Side-chain changes in a minibinder against a bacterial AraC effector-binding domain

The target was a bacterial AraC effector-binding domain-containing protein.

Target sequence: MMRVEEIEEKTIYGITTRTKNTDEMNLATAKIGLIWQKFDETVDVDYKGRERVYGVYYNYESDANGEFDVLAGYETSNEKLESVKIEKGKYLVFNKTYKENNDDTRVQAIIETWGKIWEYFSNENSQYKRAYKTDFEYYKNSNEIEIYISIQ

Starting binder sequence: MSRRRFLLQLKRAVYIFLGVARSAGDSYRVSVPDLNLTFVRERLNPGGPDPRYELSIVDEDGNELVRVEVDESEFNDYSSIVRLIVEKFEASQ

The two are predicted to dock like this:
């Protein structure tokens, strides 16, 4: 379901790239998967020690239809990685739970959740409007993701 | 890819297409090779008042799988248009 949260500033360390959604619809030009692969090869995330991974969308050229930066990372300081600050502010949070902990199920959950986000914000009568500051995916546990959308 | 994942990706692609097409002028098309589809928007009354558009999905052989006509207000109601396009796509299969 949806909820509104106030989020404090948080720094995420990881691998970043610049892309646009039309490039991400084509494997030949898609970059988001490549930064996740590079992040996974660079960092051994301590999930048992409660480290979690984030996908952070920032430096929007305009809105969802323009270019933006994406960082795949975690919250642990790492001098070999780039960083981004998740901006303090209000976020509309979309969550999805799933039964099987595997890559295919998790990818389906992410795609489905973004679809709901786009559906919600495409309605001109929606209560909230996107701010396009920082948006992020939070991989909360083995069976749940949350996507935080910055709102005005 | 599974049918469920295909339909989720189709819905995502339609949302992206509608957003980009809005600012692309009288004609816009984008190929989505992972789905083997091309999405097209054409303005039906260029230069006239009250814009109307044709939205279509074409397969790799050039067959038109979906065709809908919308005015500006309907085009900006993305949730309704996406639902209609996906329903027509499924009916074409």
């Amino acid at each position: 379901m949806m909820r509104v949260e106030e989020i404090e500033e948080k720094t995420i360390y990881g691998i970043t790239t610049r892309t646009k959604n039309t490039d991400e619809m084509n494997l030949a030009t898609a970059k988001i998967g490549l930064i996740w692969q590079k992040f996974d090869e660079t960092v051994d995330v301590d999930y048992k020690g409660r480290e979690r991974v984030y996908g952070v969308y920032y430096n929007y050229e305009s809105d969802a239809n323009g270019e933006f930066d994406v960082l795949a990372g975690y919250e642990t300081s790492n001098e070999k990685l780039e960083s981004v600050k998740i901006e303090k502010g209000k976020y509309l949070v979309f969550n999805k739970t799933y039964k099987e902990n595997n890559d295919d199920t998790r990818v389906q959950a992410i795609i489905e959740t973004w679809g709901k986000i786009w559906e919600y914000f495409s309605n001109e009568n929606s209560q909230y409007k996107r701010a396009y500051k920082t948006d992020f995916e939070y991989y909360k546990n083995s069976n749940e993701i949350e996507i935080y959308i910055s709102i005005q | 890819m599974s049918r469920r994942r295909f339909l989720l990706q189709l819905k995502r692609a339609v949302y992206i297409f509608l957003g980009v097409a809005r600012s692309a002028g009288d004609s816009y098309r984008v190929s989505v090779p992972d789905l083997n589809l091309t999405f097209v928007r054409e303005r039906l009354n260029p230069g006239g008042p009250d814009p109307r558009y044709e939205l279509s999905i074409v397969d790799e052989d050039g067959n038109e799988l979906v065709r809908v006509e919308v005015d500006e207000s309907e085009f900006n109601d993305y949730s309704s248009i996406v639902r209609l396009i996906v329903e027509k796509f499924e009916a074409s299969q």

Every structure described here, and every gain, loss or tie in binding, is a computed estimate and not a measurement.

The first step was V32F, at a binder strand position where valine lay against the target's M25. The predicted consequence was preserved binding. Phenylalanine met the same methionine, as did the binder's Q9 and R12, but the extra bulk apparently added little. The starting design remained the running best.

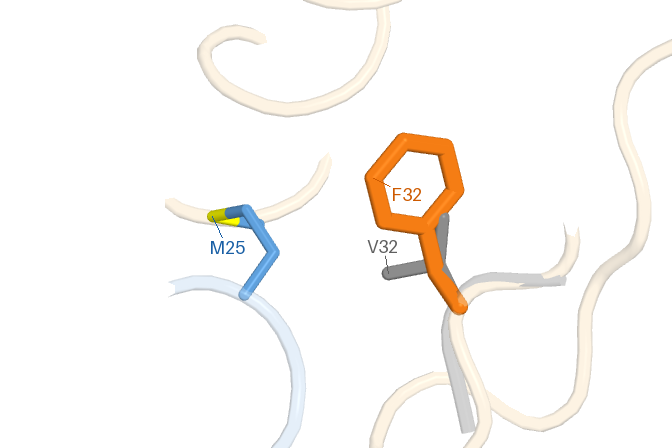
V32F beside the target's M25, with the old side chain in gray, the new one in orange and target residues in blue. Throughout, dashed lines are the polar contacts of just the one model drawn; only those that persist from model to model count as bonds in the text.

Next came I16F in the binder's first helix, where isoleucine touched the target's N21, T22, M25 and W118. With it in place, the modelled binder bound about as well. The pose shifted, and the ring kept M25 and W118 while trading N21 and T22 for E24, seemingly an even exchange. Isoleucine stayed.

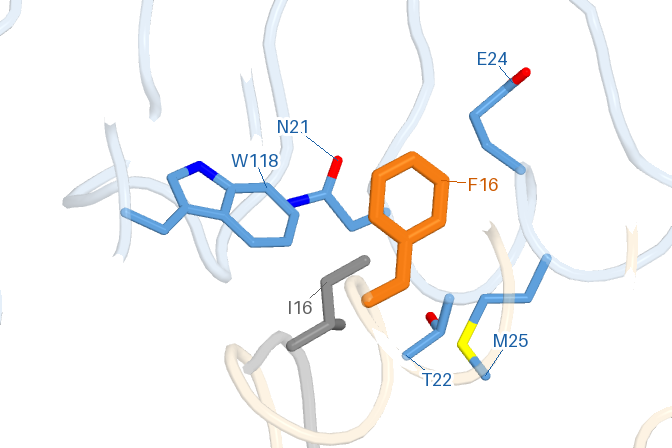
I16F with the target's N21, T22, E24, M25 and W118.

G19F replaced a glycine in that helix whose backbone hydrogen-bonded to the target's N65. After this change, the binder showed a predicted gain in affinity. The hydrogen bond disappeared, and phenylalanine settled against the target's A64 and W118 in a shifted pose that brought the binder's L8 onto the target's V107 and I111. The ring probably covered nonpolar surface that glycine could not. This became the running best.

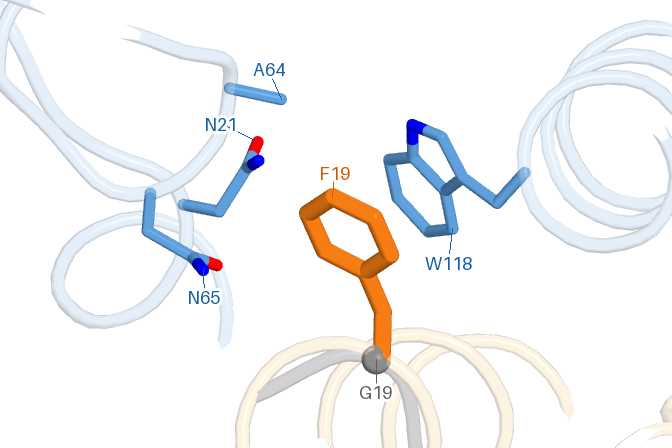
G19F with the target's N21, A64, N65 and W118, the old binder laid onto the new pose.

Y78Q altered the binder's third helix, where tyrosine rested on the target's W118 and E119 and made a backbone hydrogen bond to E119. The computed consequence was weakened binding. Glutamine only grazed G115, W118 and E119, suggesting that this design relied on position 78 to hold that patch. Tyrosine was retained.

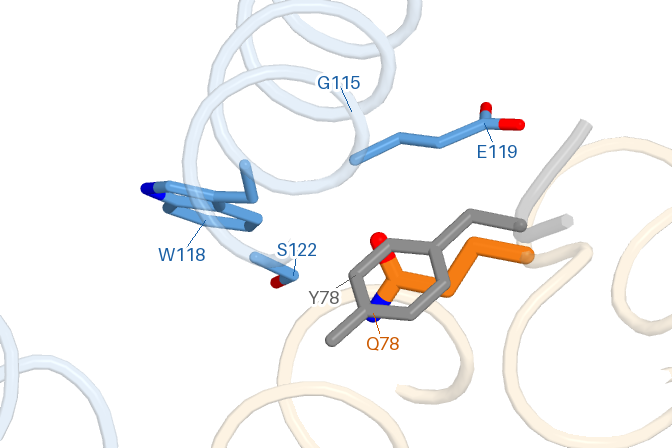
Y78Q with the target's G115, W118, E119 and S122.

The following step paired A13Q with D34A. The binder's A13 brushed the target's M25, while its loop residue D34 touched N26 and L27 and hydrogen-bonded to the L27 backbone. With both in place, the binder was expected to bind far worse, and no reliable complex emerged. Crowding at 13 or a lost hydrogen bond at 34 could have been responsible. Both were dropped.

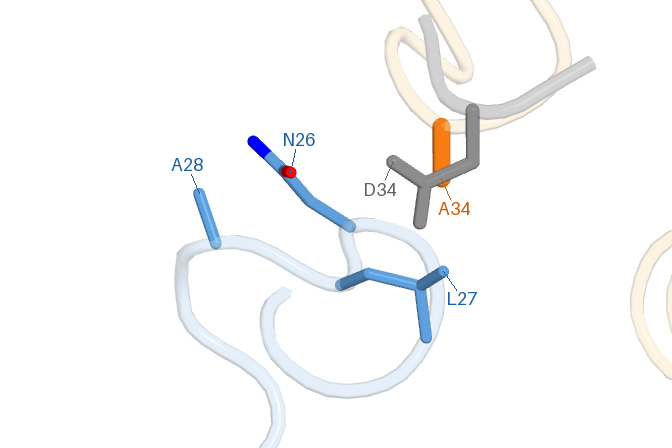
D34A with the target's N26, L27 and A28.

Y78L revisited the tyrosine lying on the target's W118 and E119. Afterward, predicted affinity was level with the running best. Leucine kept both contacts without the backbone hydrogen bond, so a nonpolar side chain seemed sufficient, with no need for a ring. The change was not adopted.

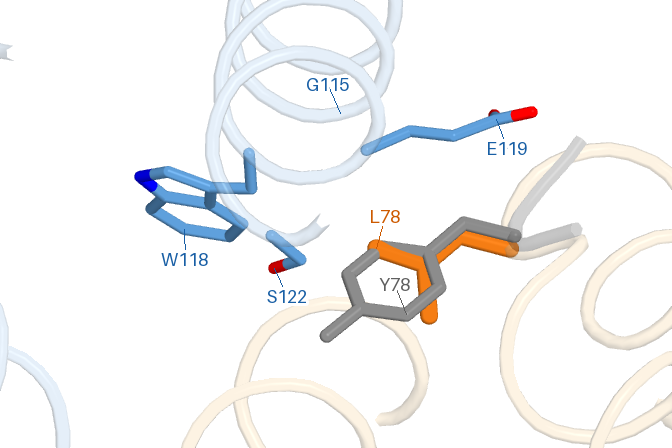
Y78L with the target's G115, W118, E119 and S122.

Y15R replaced a first-helix tyrosine that covered the target's I111, E112 and G115. The predicted consequence was greatly weakened binding, with no dependable placement of the binder. Glycine leaves a shallow space on a helix that a flat ring can fill, and a flexible, charged arginine was probably a poor substitute despite the nearby glutamate. Tyrosine stayed.

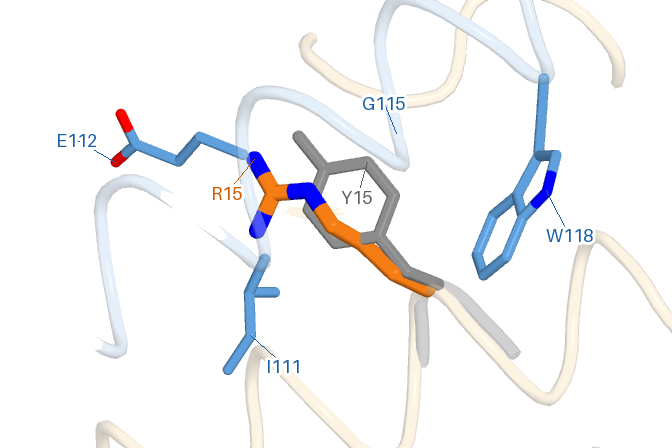
Y15R with the target's I111, E112, G115 and W118.

Q9H changed a first-helix glutamine that had no lasting target contact in the running best. With histidine there, the modelled binder bound better. The ring hydrogen-bonded to the backbone of the target's M25 and leaned on L27, while the binder's R4 gained a salt bridge to the target's D104. A compact polar ring likely suited this mix of exposed backbone and nonpolar surface. Q9H was carried forward.

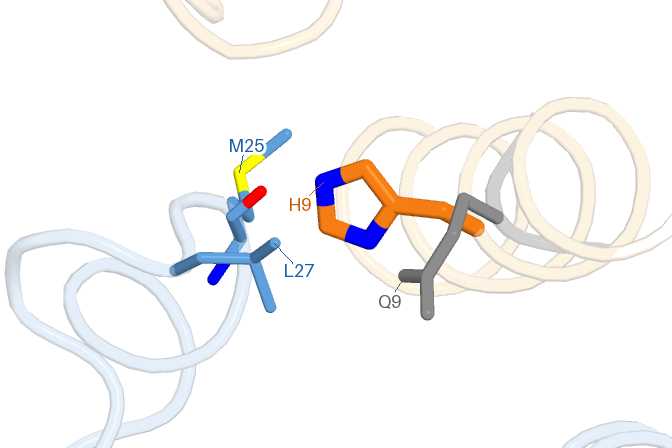
Q9H with the target's M25 and L27.

R12K exchanged a first-helix arginine that lay along the target's I111. After it, the binder showed computed parity with the running best. Lysine kept I111 and added a hydrogen bond to the backbone of the target's E24, but the binder's R22 lost one to the target's S122, perhaps offsetting the gain. Arginine remained.

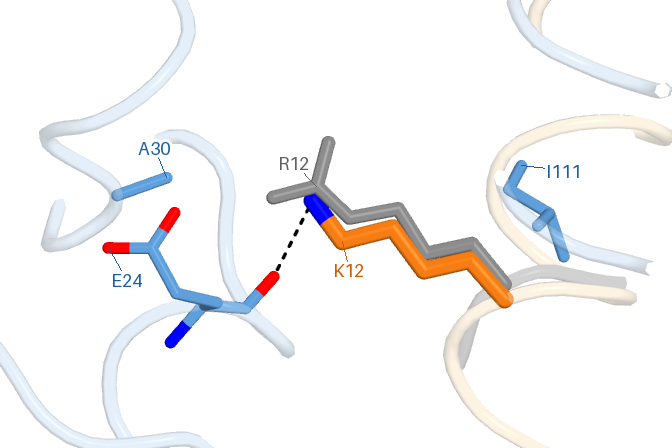
R12K with the target's E24, A30 and I111.

L8R, Y15A and D34N were made together. On the target, L8 had touched D104, V107, Q108 and I111; Y15 had covered I111, E112 and G115; and D34 had hydrogen-bonded to the backbone of L27 and A28. The predicted consequence was much weaker binding, without a trustworthy pose. Losing the tyrosine was a plausible cause given Y15R, but the other changes could not be cleared. None was kept.

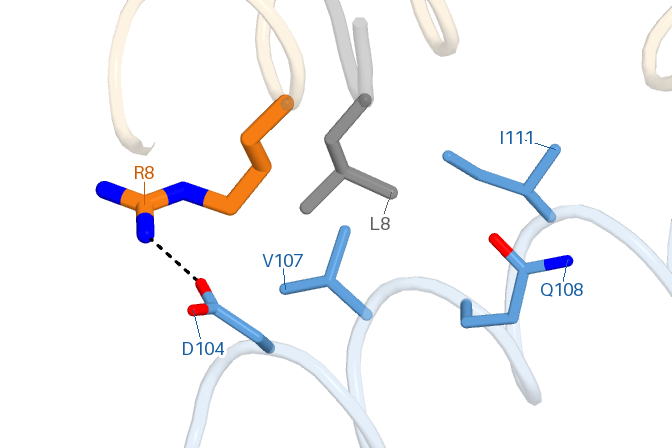
L8R with the target's D104, V107, Q108 and I111.

D34S was then combined with V82A. The aspartate sat against the target's N26 and L27, bonding to the L27 and A28 backbone, while the third-helix valine had no persistent target contact. With the pair in place, the binder was predicted to bind better. Serine retained the L27 bond and added hydrogen bonds to N26, and A82 stayed clear of the target. A small hydroxyl probably fitted this loop well, although an indirect effect of V82A remained possible. Both entered the running best.

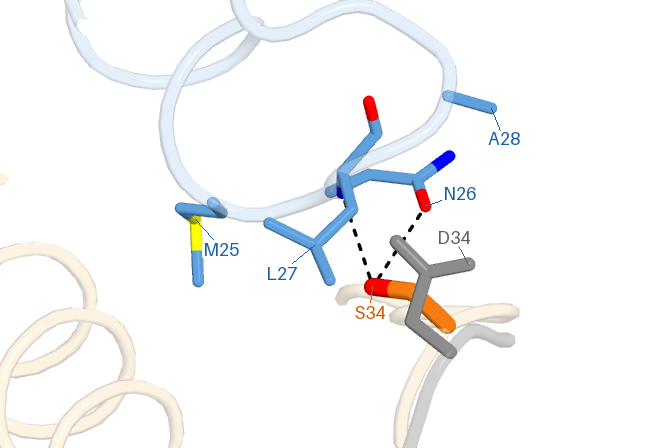
D34S with the target's M25, N26, L27 and A28.

The next step joined V30I, D77R and S79T. The binder's strand residue V30 touched the target's M25, its loop residue D77 lay near the like-charged E119, and its third-helix S79 made a backbone hydrogen bond to E119. After these changes, predicted affinity rose. Isoleucine reached the target's T22 as well as M25, and arginine only skimmed E119. Threonine nestled against G115, K116 and E119 with a further hydrogen bond to E119, and the binder's Y78 now bonded to the W118 and E119 backbone. Closer packing and relief of charge repulsion may both have helped, but no change was isolated. All three were kept.

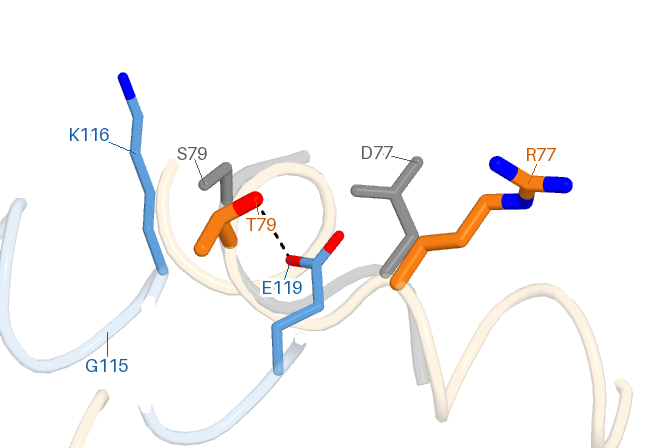
S79T and D77R with the target's G115, K116 and E119.

R12H, A13L and P33Y followed. R12 had rested on the target's I111, while A13 and the loop residue P33 lightly touched M25 and N26, respectively. The computed consequence was severely weakened binding, and the complex could not be modelled with confidence. As with A13Q, position 13 had been enlarged, which hinted at crowding, though it was never changed alone. The set was discarded.

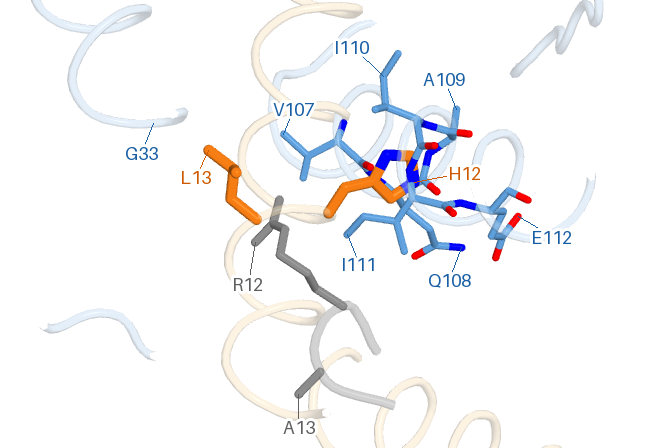
R12H and A13L near the target's G33 and V107 through E112, the variant laid onto the earlier design's pose.

V20L lengthened a first-helix valine that touched the target's T22. With leucine there, the modelled binder bound worse. Leucine still met T22, but the binder's I30 lost that contact and its Y78 lost its bonds to the target backbone. The larger residue may have nudged the binder out of position. Valine stayed.

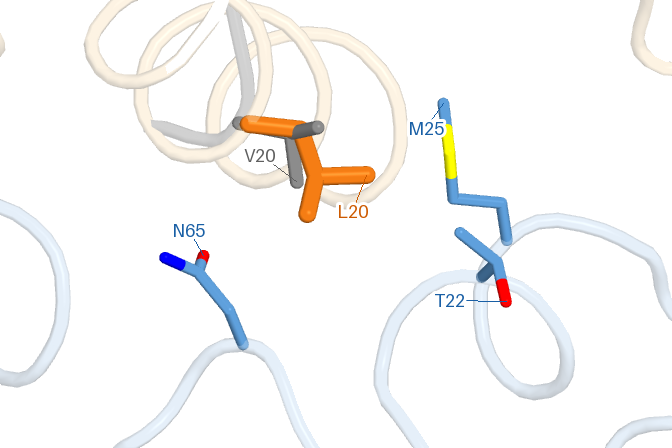
V20L with the target's T22, M25 and N65.

Y78Q was tried again, now replacing a tyrosine that both lay on the target's W118 and E119 and bonded to their backbone. After it, predicted affinity matched the running best. Glutamine made only a backbone hydrogen bond to E119, and the binder's Y15 regained the target's E112. Intervening changes, perhaps the neighboring T79, may have made the tyrosine less necessary than before. The running best stood.

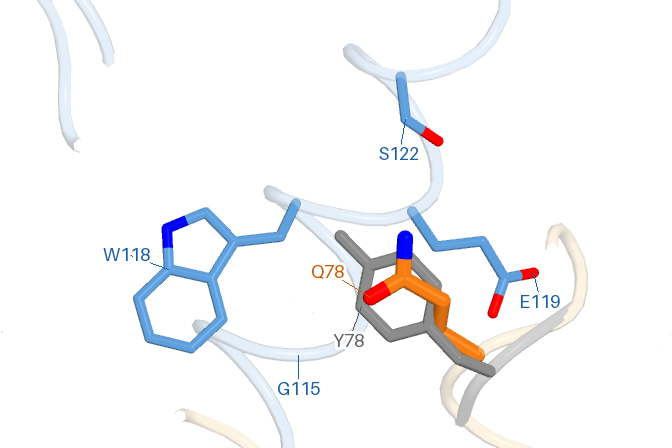
Y78Q with the target's G115, W118, E119 and S122.

L8Y and S23T both altered the first helix, where leucine touched the target's D104 and Q108 and serine grazed N65. The predicted consequence was greatly weakened binding. Tyrosine lay on V107 and I111 instead, and threonine hydrogen-bonded to N65, but the binder's R5 lost its salt bridge to D104 and its Y78 lost the bond to W118. The bulky ring may have displaced the helix, though S23T could share the blame. Neither was kept.

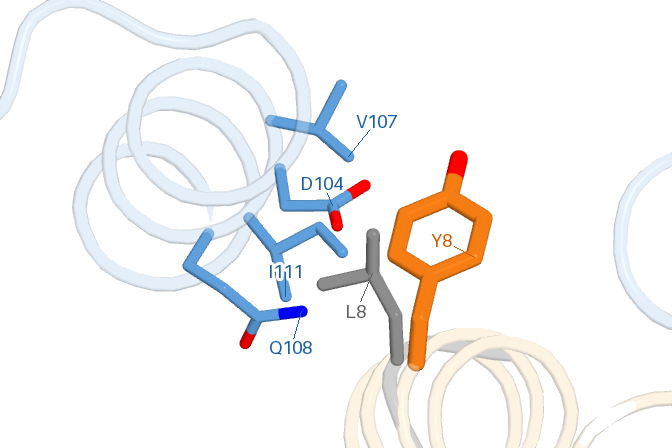
L8Y with the target's D104, V107, Q108 and I111.

R12M removed the charge from the residue lying along the target's I111. With it in place, the binder was expected to bind about the same. Methionine preserved that contact, although the binder's Y78 and T79 lost some of their hold around the target's E119. Together with R12K, this suggested that a long, flexible chain mattered more than charge. Arginine was left in place.

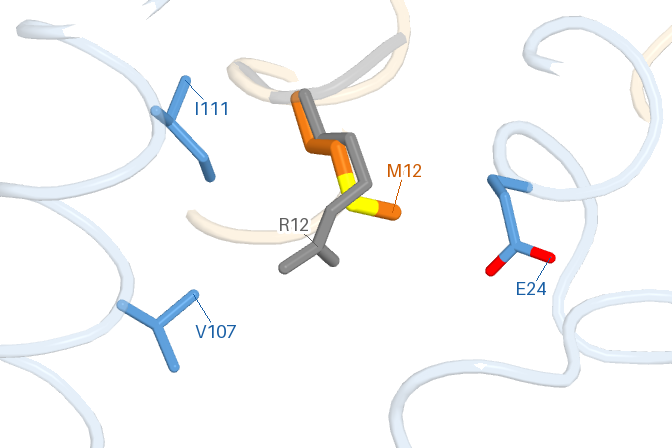
R12M with the target's E24, V107 and I111.

V20Y replaced the valine beside the target's T22. After this change, the binder showed a predicted loss in affinity. Tyrosine touched N21, T22 and N65 and hydrogen-bonded to the N65 backbone, yet the binder's Y78 lost its bonds to the target backbone and its T79 left G115. As with leucine, bulk here seemed to cost contacts elsewhere. The change was dropped.

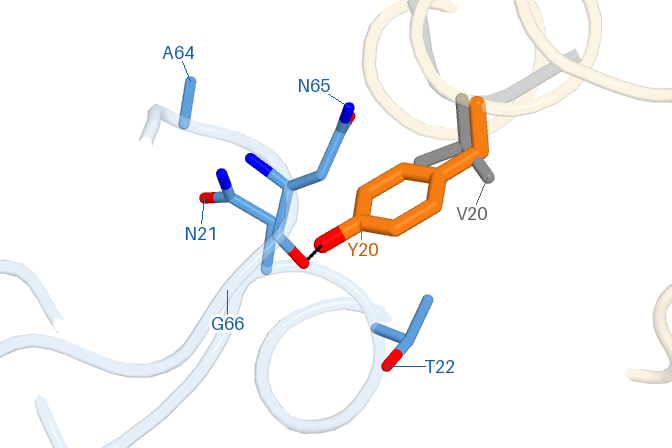
V20Y with the target's N21, T22, A64, N65 and G66.

The best design overall carried Q9H, G19F, V30I, D34S, D77R, S79T and V82A. It had a confidently modelled interface and was predicted to bind far better than the start.

Final binder sequence: MSRRRFLLHLKRAVYIFLFVARSAGDSYRISVPSLNLTFVRERLNPGGPDPRYELSIVDEDGNELVRVEVDESEFNRYTSIARLIVEKFEASQ

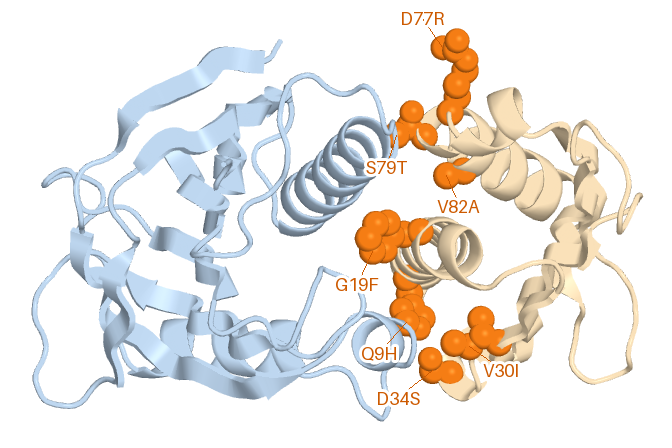
The whole final complex, with the target in pale blue, the binder in pale orange and side chains that differ from the start as orange spheres.

The predictions favored a binder whose first helix covered the target's nonpolar surface, with tyrosine at 15 over I111 and G115, phenylalanine at 19 against A64 and W118, and a large hydrophobic residue at 16 between M25 and W118. Position 12 accepted long, flexible chains along I111, while the binder's R4 and R5 paired with the target's D104. The target's M25 to L27 stretch suited histidine at 9 and, on evidence from combined changes, serine at 34 and isoleucine at 30. Near the target's E119, the favored combination had threonine at 79 and no acid at 77, with tyrosine a safe but replaceable choice at 78. The predictions argued against arginine at 15, against residues larger than valine at 20 and, less certainly, against enlarging 8 or 13. New hydrogen bonds did not ensure a predicted gain when established contacts elsewhere were lost.